# Reading a Charged, Tyrosine-Rich Pocket, One Swap at a Time

How does a small helical protein hold on to a surface that is greasy and charged at once? The target here, a phosphotyrosine protein phosphatase I domain-containing protein, sets that problem. Its binding site places tyrosine rings beside lysines, arginines and aspartates, so a side chain that pleases one neighbor may offend the next. The binder is an 87-residue minibinder that meets the site with three of its helices.

Structures and outcomes here are all computed; nothing has been measured in a lab.

Target sequence: MSGKTSVLFVCLGNICRSTMAEGTFRDLVKKEPAYQEKIGRIDSCGTGAYHVGDEPDDRTMSTLEANGITDYTHAARKFSPKDFDTFDYIFAMDKSNLSDLQRLQRQKPDSKAKVMLYGEYSGKGKAEVVTDPYYGGRDGFSKAYEQCMRFGKEFLKEIVDGEE

Starting binder, the first template: MEELLKKYANSEQFKYFKKEARVLMKYQKKVGSSEENDEEFMRTARIRLAYFMQAAEGGDDDDYSYYLDFAFSDEGEELLKELLKRV

Predicted structure:
């Protein structure tokens, strides 16, 4: 086996939060050879199917671009039970995403994928959720970006840097 | 209920609620009505209601569970159905 860690980000629609998390995480990994050596597949998906095939929300993309991330593309897809076999970590953006994933995982009792809130890696001693910014709040996408960058850094610090 | 409905239907965020509701309704028409599909529609719509309410209230991540609990209550279902009539 490659020994690499594969990571999946999950929200409801796969256009705002999970694509922000994927875009930021890919950028973090791309910039560090040590992370590239340890991290395998990186992807995102949604618990609902109603945006399947859609590109990320324009506000997600413009937030990523404003922060120097200009090479991210994605087409929304629905979570598949096969993802429990492909990914080592499956990160929910909020508690409703987490609940949906846990319900699905109970149907695959031999699954070894670790299903948890991304915000467990808050770096602040208390888990956070990433609130859906879709409904307009100007700062919502910037906040999601900051959270995703912080959670990604904390996760990579634990699984890559902490193993030194 | 009447005051809650006026509050949320008149909020700035309601335009985004309507946009997303139309996407969900379009998807529902595509997949067709069934017990399973109607349950999935309502579950998704309740989650979207919770997100919408939190945003309309000025948004605090710590309060998110409160809006989810409300969205899955009888009163939340009544509000959701009334808001959907305005879509």
């Amino acid at each position: 086996m490659s020994g690499k860690t594969s990571v999946l980000f999950v929200c409801l629609g796969n256009i705002c939060r999970s694509t922000m998390a994927e875009g930021t995480f890919r950028d973090l990994v791309k910039k560090e050879p040590a992370y590239q050596e340890k991290i395998g597949r990186i992807d995102s998906c949604g618990t609902g199917a109603y945006h399947v095939g859609d590109e990320p929300d324009d506000r997600t993309m413009s937030t990523l671009e404003a922060n120097g991330i200009t090479d991210y593309t994605h087409a929304a897809r629905k979570f598949s039970p096969k993802d429990f076999d492909t990914f080592d970590y499956i990160f929910a953006m909020d508690k409703s995403n987490l609940s949906d994933l846990q319900r699905l995982q109970r149907q695959k009792p031999d699954s070894k994928a670790k299903v948890m809130l991304y915000g467990e890696y808050s770096g602040k001693g208390k888990a956070e959720v990433v609130t859906d910014p879709y409904y307009g709040g100007r700062d919502g996408f910037s906040k999601a970006y900051e959270q995703c960058m912080r959670f990604g850094k904390e996760f990579l610090k634990e699984i890559v840097d902490g193993e030194e | 209920m009447e005051e809650l409905l006026k509050k949320y239907a008149n909020s700035e965020q309601f335009k985004y609620f309507k946009k997303e509701a139309r996407v969900l309704m379009k998807y529902q028409k595509k997949v067709g009505s069934s017990e399973e599909n109607d349950e999935e529609f309502m579950r998704t719509a309740r989650i979207r209601l919770a997100y919408f309410m939190q945003a309309a209230e000025g948004g605090d991540d710590d309060d998110y569970s409160y809006y989810l609990d409300f969205a899955f209550s009888d009163e939340g279902e009544e509000l959701l159905k009334e808001l959907l009539k305005r879509v």

Each mutant is compared with the template, meaning the best design so far.

## 1. Tyr16His + Val23Gln + Tyr27Val + Glu40Arg

What if several contact residues change together? On the binder's helix 2, Tyr16 packs against the target's Tyr134, Tyr135 and Gly136, Val23 against His51, and Tyr27 against Ala49 and Tyr50. Glu40, on helix 3, only grazes Thr47.

The mutant is a far poorer predicted binder, and the template stays. The model no longer settles on a binding arrangement, so no new contacts can be read. Losing two aromatic rings from a tyrosine-rich surface may contribute, but the four swaps can't be separated.

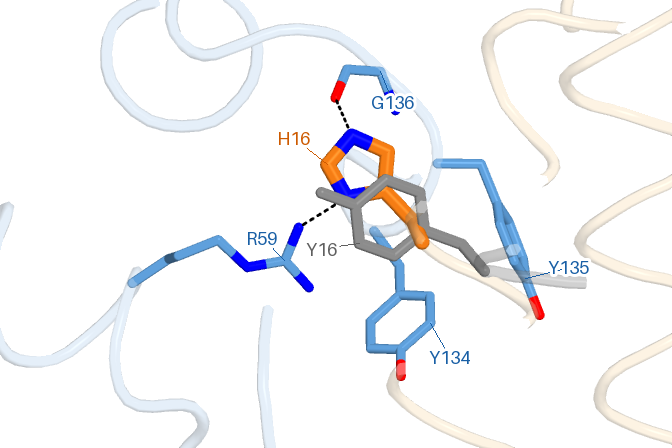
The binder's Tyr16His swap, old side chain in gray and new one in orange, near the target's Arg59, Tyr134, Tyr135 and Gly136 in blue. In every panel, a dashed line is a polar contact in that particular model; only those that persist from model to model count as bonds in the text.

## 2. Ala55Ser

Does one added hydroxyl matter? Ala55 sits on helix 3, packed against the target's Tyr135.

Predicted binding is weaker, so alanine stays. Ser55 has only a marginal contact with Tyr135, even though the binder's Asp62 picks up a salt bridge with Lys126. Perhaps the more polar side chain is less at home against the ring.

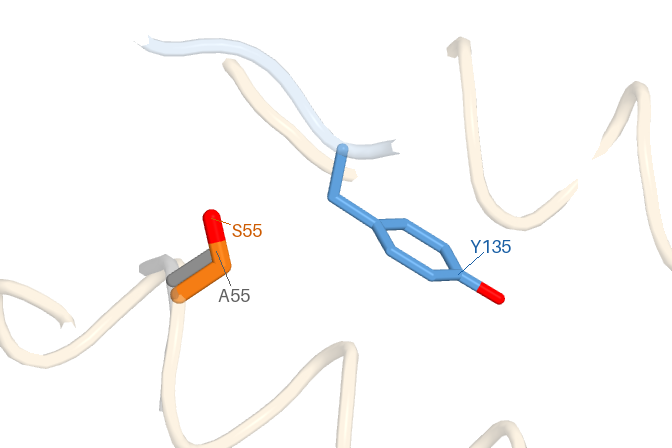
The binder's Ala55Ser swap beside the target's Tyr135.

## 3. Asp62Arg

What does reversing a charge at the rim do? Asp62, on helix 4, has no steady contact with the target in the template.

Computed binding goes down, and the swap is dropped. Arg62 finds no steady partner either, so the contacts leave this result unexplained.

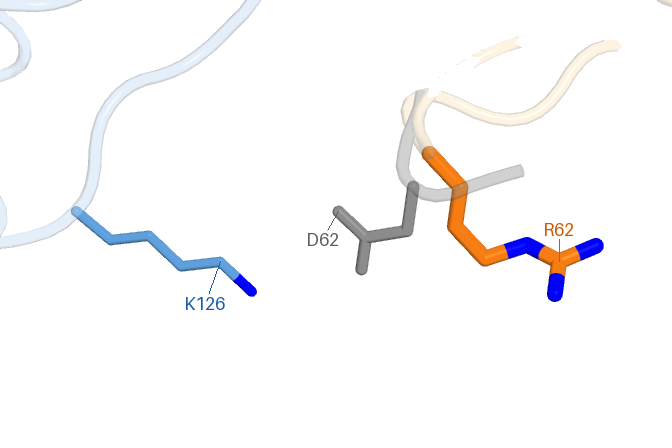
The binder's Asp62Arg swap, with the target's Lys126.

## 4. Tyr64Glu

Can a carboxylate replace an aromatic ring next to an aspartate? Tyr64, on helix 4, packs against the target's Asp94.

This mutant is a far better predicted binder and becomes the template. Glu64 still sits close to Asp94, an unfavorable pairing of like charges, but it also packs on Lys95 and hydrogen-bonds to the backbone of Lys95 and Ser96. Those polar contacts, with a lysine nearby, probably outweigh the repulsion.

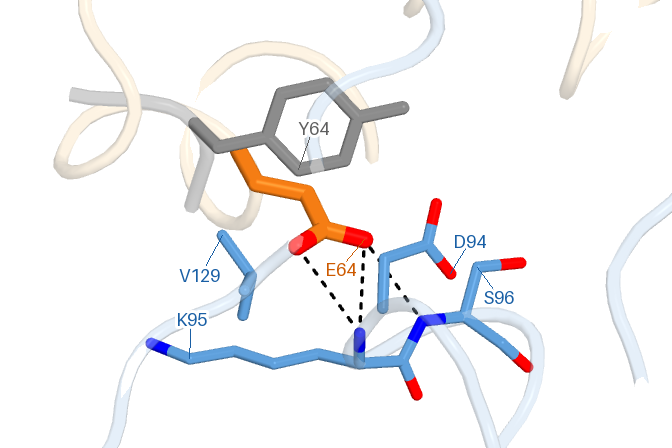
The binder's Tyr64Glu swap among the target's Asp94, Lys95, Ser96 and Val129.

## 5. Glu20Asn + Tyr27Phe + Arg43Gln + Asp61Thr

How much do charges and hydroxyls contribute? On helix 2, Glu20 hydrogen-bonds with the target's His51 and Tyr134, while Tyr27 packs on Ala49 and Tyr50. On helix 3, Arg43 forms a salt bridge with Asp100, despite Arg103 nearby. On helix 4, Asp61 pairs with Lys143, hydrogen-bonds with Thr131 and packs on Val129.

Computed binding drops sharply, and none of the four is kept. Phe27 keeps its predecessor's packing, but Asn20 retains only Tyr134, Gln43 hardly reaches Asp100, and Thr61 keeps only Val129. A new salt bridge from the binder's Glu40 to Lys78 doesn't compensate. The loss of two salt bridges is a plausible cause, though no single swap can be blamed.

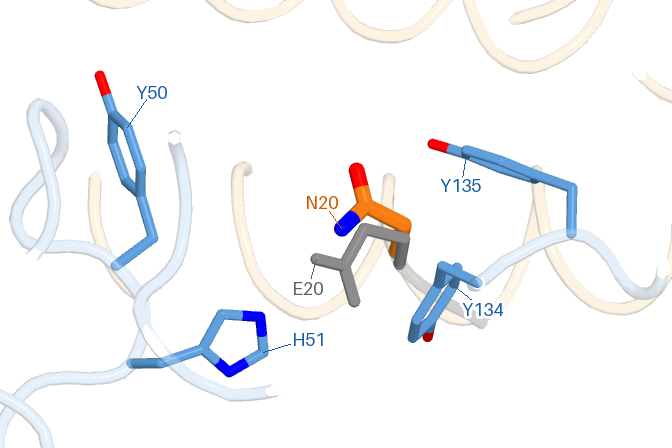
The binder's Glu20Asn swap near the target's Tyr50, His51, Tyr134 and Tyr135.

## 6. Met25Gln + Thr44Ile + Asp60Glu + Ser65Asp

What happens when two quiet positions and two nearer the target change at once? Met25 (helix 2) and Asp60 (a loop) have no steady target contact. Thr44, on helix 3, packs on Leu12 and Tyr50, and Ser65, on helix 4, lightly brushes Lys95.

The mutant is a better predicted binder, and all four swaps carry forward. Ile44 packs on the same two residues as before, Asp65 gains a salt bridge with Lys95, and the quiet positions remain quiet. The new charge pairing is a likely contributor, but the credit can't be divided.

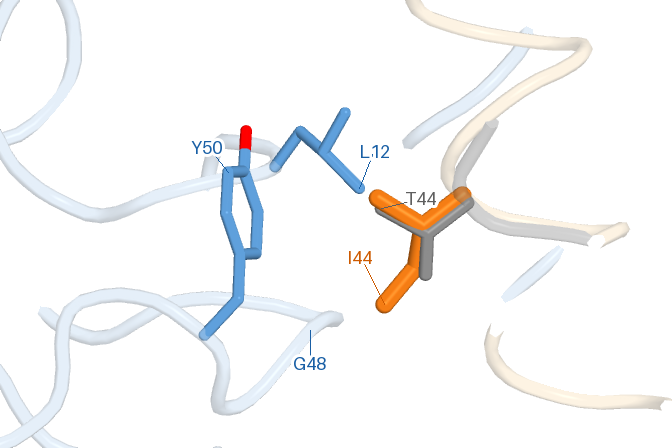
The binder's Thr44Ile swap by the target's Leu12, Gly48 and Tyr50.

## 7. Ile47Tyr

Would a larger, aromatic side chain find more to hold? Ile47, on helix 3, packs on the target's Leu12.

Predicted binding is weaker, so isoleucine stays. Yet Tyr47 keeps Leu12, adds packing on Ser96 and Asp100, and hydrogen-bonds with Asp100. The contact list grows while the prediction falls, and nothing in the contacts says why.

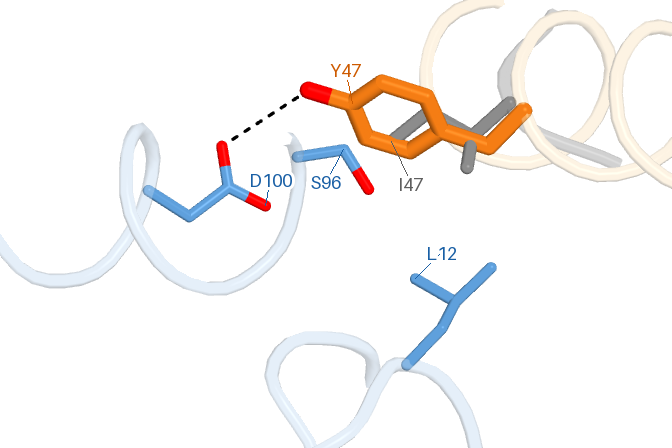
The binder's Ile47Tyr swap by the target's Leu12, Ser96 and Asp100.

## 8. Arg43Tyr

Can a neutral ring stand in for a positive charge? Arg43 forms its salt bridge with the target's Asp100 and hydrogen-bonds to the backbone of Thr47, with Arg103 close by.

The tyrosine mutant is a poorer predicted binder, and Arg43 remains. Tyr43 packs on Asp100 and hydrogen-bonds with it, but the salt bridge and the Thr47 contact are gone. A neutral side chain probably answers an aspartate less well than a positive one.

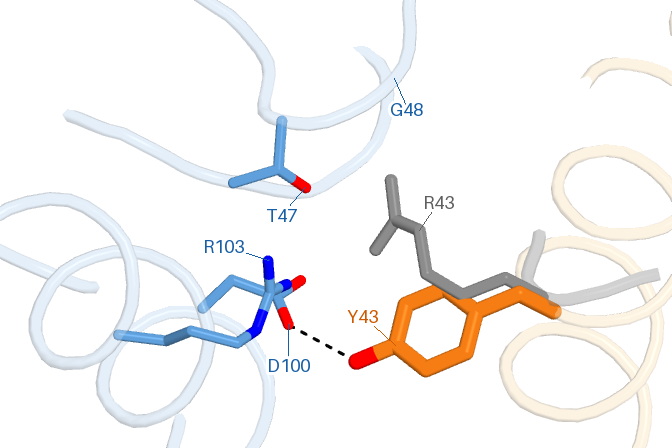
The binder's Arg43Tyr swap near the target's Thr47, Gly48, Asp100 and Arg103.

## 9. Glu20Arg

What if the charge at position 20 is flipped? Glu20 hydrogen-bonds with the target's His51 and packs on His51 and Tyr134.

Computed binding goes down, and Glu20 stays. Arg20 gains a salt bridge with Asp132 and still packs on Tyr134, but it loses His51, as does the binder's neighboring Val23. The new charge pair apparently doesn't repay what is lost around the histidine.

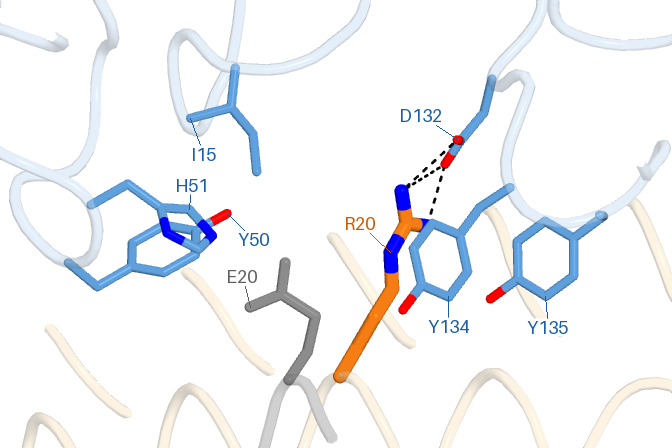
The binder's Glu20Arg swap among the target's Ile15, Tyr50, His51, Asp132, Tyr134 and Tyr135.

## 10. Glu20Ser

And if the same side chain is simply cut short? The template's Glu20 has the same His51 and Tyr134 contacts as before.

Again predicted binding is weaker, and the swap is discarded. Ser20 packs on Tyr134 alone, and Val23 again loses His51. Serine is probably too small to span both target residues.

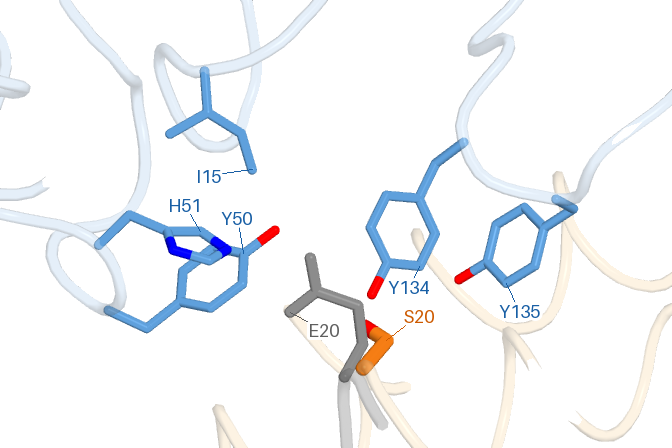
The binder's Glu20Ser swap near the target's Ile15, Tyr50, His51, Tyr134 and Tyr135.

## 11. Glu20Asp + Ala55Ile + Asp61Glu + Glu64Ile

Does the length of an acid matter, or only its charge? Glu20 touches His51 and Tyr134, Ala55 packs on Tyr135, Asp61 holds Lys143 and Thr131, and Glu64 engages Lys95 and Ser96 beside Asp94.

The mutant is a far poorer predicted binder, and the template is unchanged. Asp20 moves to Tyr134 and Tyr135, losing His51. Ile55 keeps Tyr135 and adds Thr131, while Glu61 and Ile64 have no steady contact. The lost polar contacts on helix 4 may weigh heavily, though the swaps came as a group.

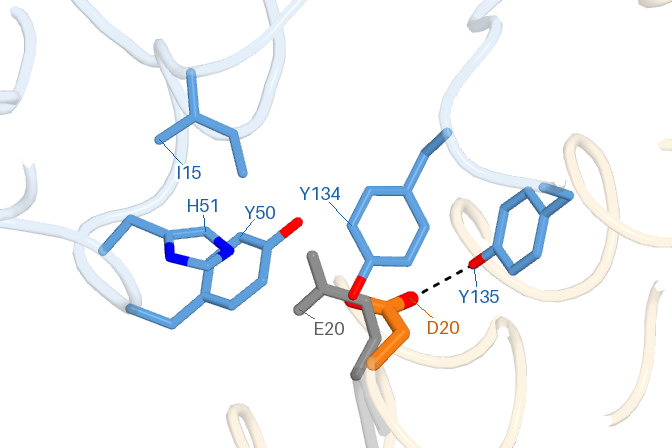
The binder's Glu20Asp swap near the target's Ile15, Tyr50, His51, Tyr134 and Tyr135.

## 12. Tyr16Gly + Phe17Leu + Glu20Leu + Tyr51Arg

What if two tyrosines give way, one to nothing and one to a charge? Tyr16 packs on Tyr134 and Tyr135, Phe17 grazes Tyr135, and Glu20 holds His51 and Tyr134. Tyr51, on helix 3, packs on Leu12, Asp94, Asp132 and Tyr135 and hydrogen-bonds with Arg17 and Asp94.

Computed binding falls steeply, and nothing is carried forward. Gly16 scarcely meets the tyrosines, Leu17 and Leu20 pack on Tyr135, with Leu20 also on Tyr134, and Arg51 keeps only Asp132 and Tyr135. Arg51 also sits near the target's Arg17, where like charges should repel, but its share of the loss is unknown.

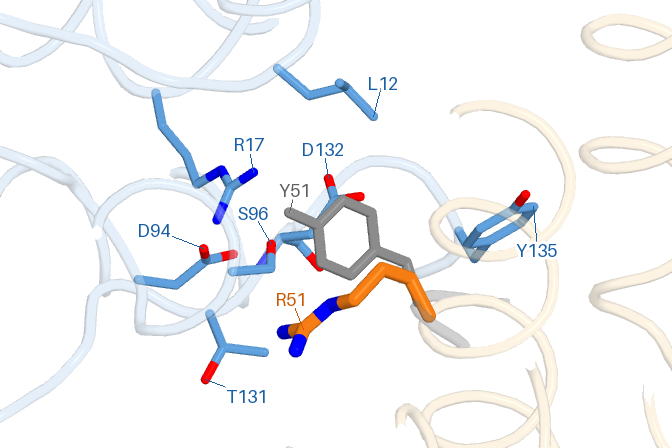
The binder's Tyr51Arg swap among the target's Leu12, Arg17, Asp94, Ser96, Thr131, Asp132 and Tyr135.

## 13. Arg48Ile

Is a well-connected arginine worth its place? Arg48, on helix 3, forms a salt bridge with the target's Asp132, hydrogen-bonds with Tyr50 and Tyr135, and packs on both rings and Leu12.

The isoleucine mutant is a better predicted binder and becomes the template. Ile48 gives up the polar contacts but still packs on Tyr50 and Tyr135, and the binder's Glu20 now packs on Tyr135 too. A nonpolar side chain may simply suit these rings better.

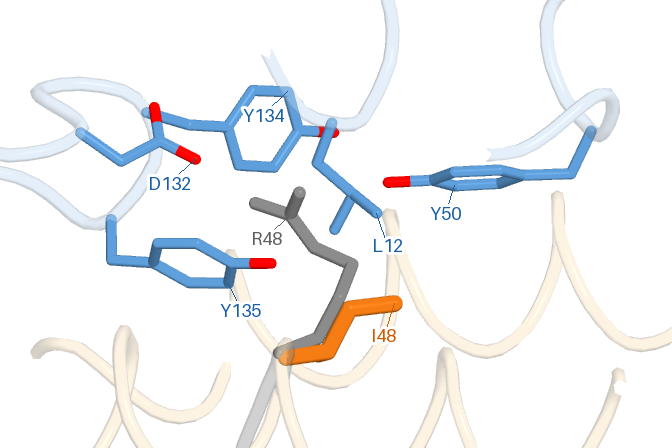
The binder's Arg48Ile swap near the target's Leu12, Tyr50, Asp132, Tyr134 and Tyr135.

## 14. Glu20Thr

Can a small, branched side chain serve at position 20? In the new template, Glu20 hydrogen-bonds with Tyr50, His51 and Tyr134 and packs on those three and Tyr135.

Predicted binding is much weaker, so Glu20 stays. The model offers no trustworthy arrangement, leaving Thr20's contacts unreadable. The loss of charge and reach is a reasonable suspect.

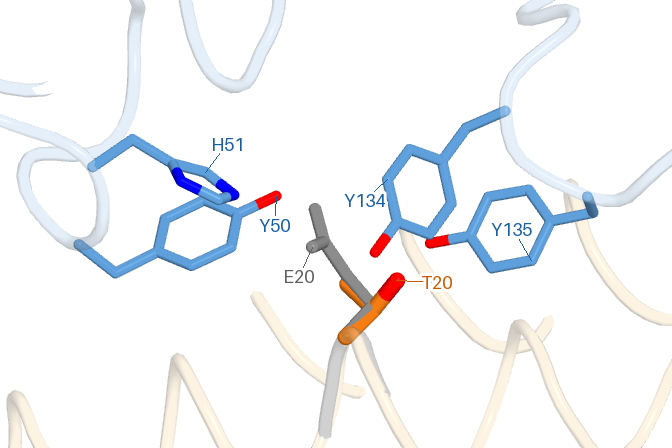
The binder's Glu20Thr swap, laid onto the earlier design's pose, with the target's Tyr50, His51, Tyr134 and Tyr135.

## 15. Tyr16Leu + Tyr27Ile + Asp61Glu + Glu64Asp

Can aliphatic chains replace rings while two acids trade lengths? Tyr16 packs on Tyr134, Tyr135 and Gly136, and Tyr27 on Ala49 and Tyr50. Asp61 pairs with Lys143, and Glu64 bonds to the Lys95–Ser96 backbone.

The mutant is a poorer predicted binder, and the template holds. Leu16 loses Gly136, Ile27 loses Ala49, and both resized acids slip to marginal contacts. Acid length seems to matter on helix 4, though the ring swaps blur the picture.

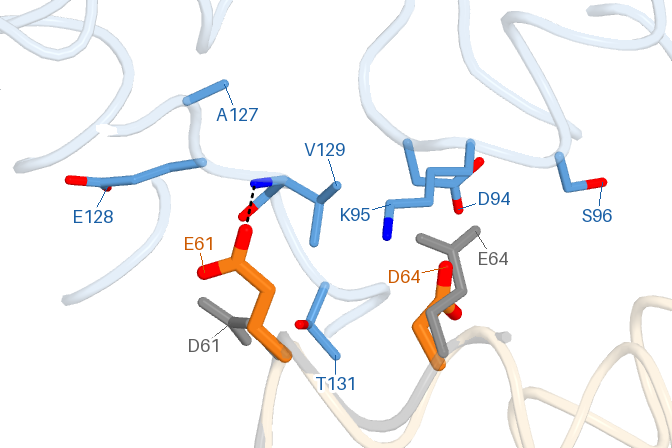
The binder's Glu64Asp and Asp61Glu swaps near the target's Asp94, Lys95, Ser96, Ala127, Glu128, Val129 and Thr131.

## The best design

The Arg48Ile mutant is the overall best, and a far better predicted binder than the starting design. It also carries Tyr64Glu, Met25Gln, Thr44Ile, Asp60Glu and Ser65Asp.

Final binder: MEELLKKYANSEQFKYFKKEARVLQKYQKKVGSSEENDEEFMRIARIILAYFMQAAEGGEDDDEDYYLDFAFSDEGEELLKELLKRV

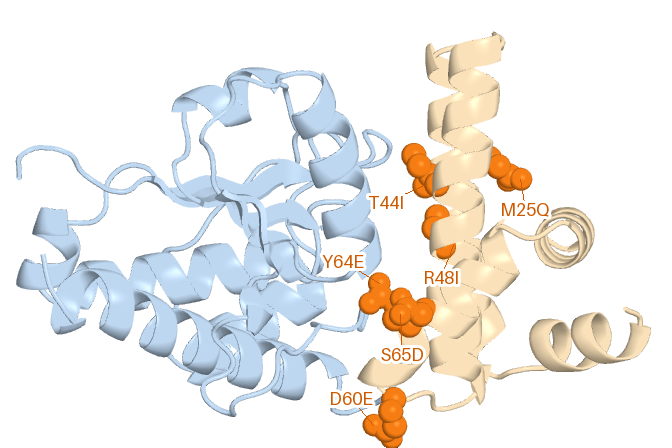
The whole complex, target in pale blue and binder in pale orange, with the side chains that differ from the start as orange spheres.

## What this target wants from a binder

The predictions favor glutamate at position 20, beside His51 and Tyr134: arginine, serine and threonine each fare worse alone. They also favor glutamate at 64, where it reaches the Lys95–Ser96 backbone, and arginine at 43, facing Asp100. Asp61 and Asp65 look useful opposite Lys143 and Lys95, but they were only tested in groups.

Against the target's tyrosines, the predictions favor isoleucine at 48 and small, nonpolar alanine over serine at 55. Isoleucine at 47 beats tyrosine, for reasons the contacts don't show. Tyr16, Tyr27 and Tyr51 probably deserve to stay aromatic, although their replacements always came with other swaps.

What to avoid is trading a well-placed acid for a neutral or positive side chain, or judging a swap by its number of contacts: Arg48 had more than the isoleucine that beat it.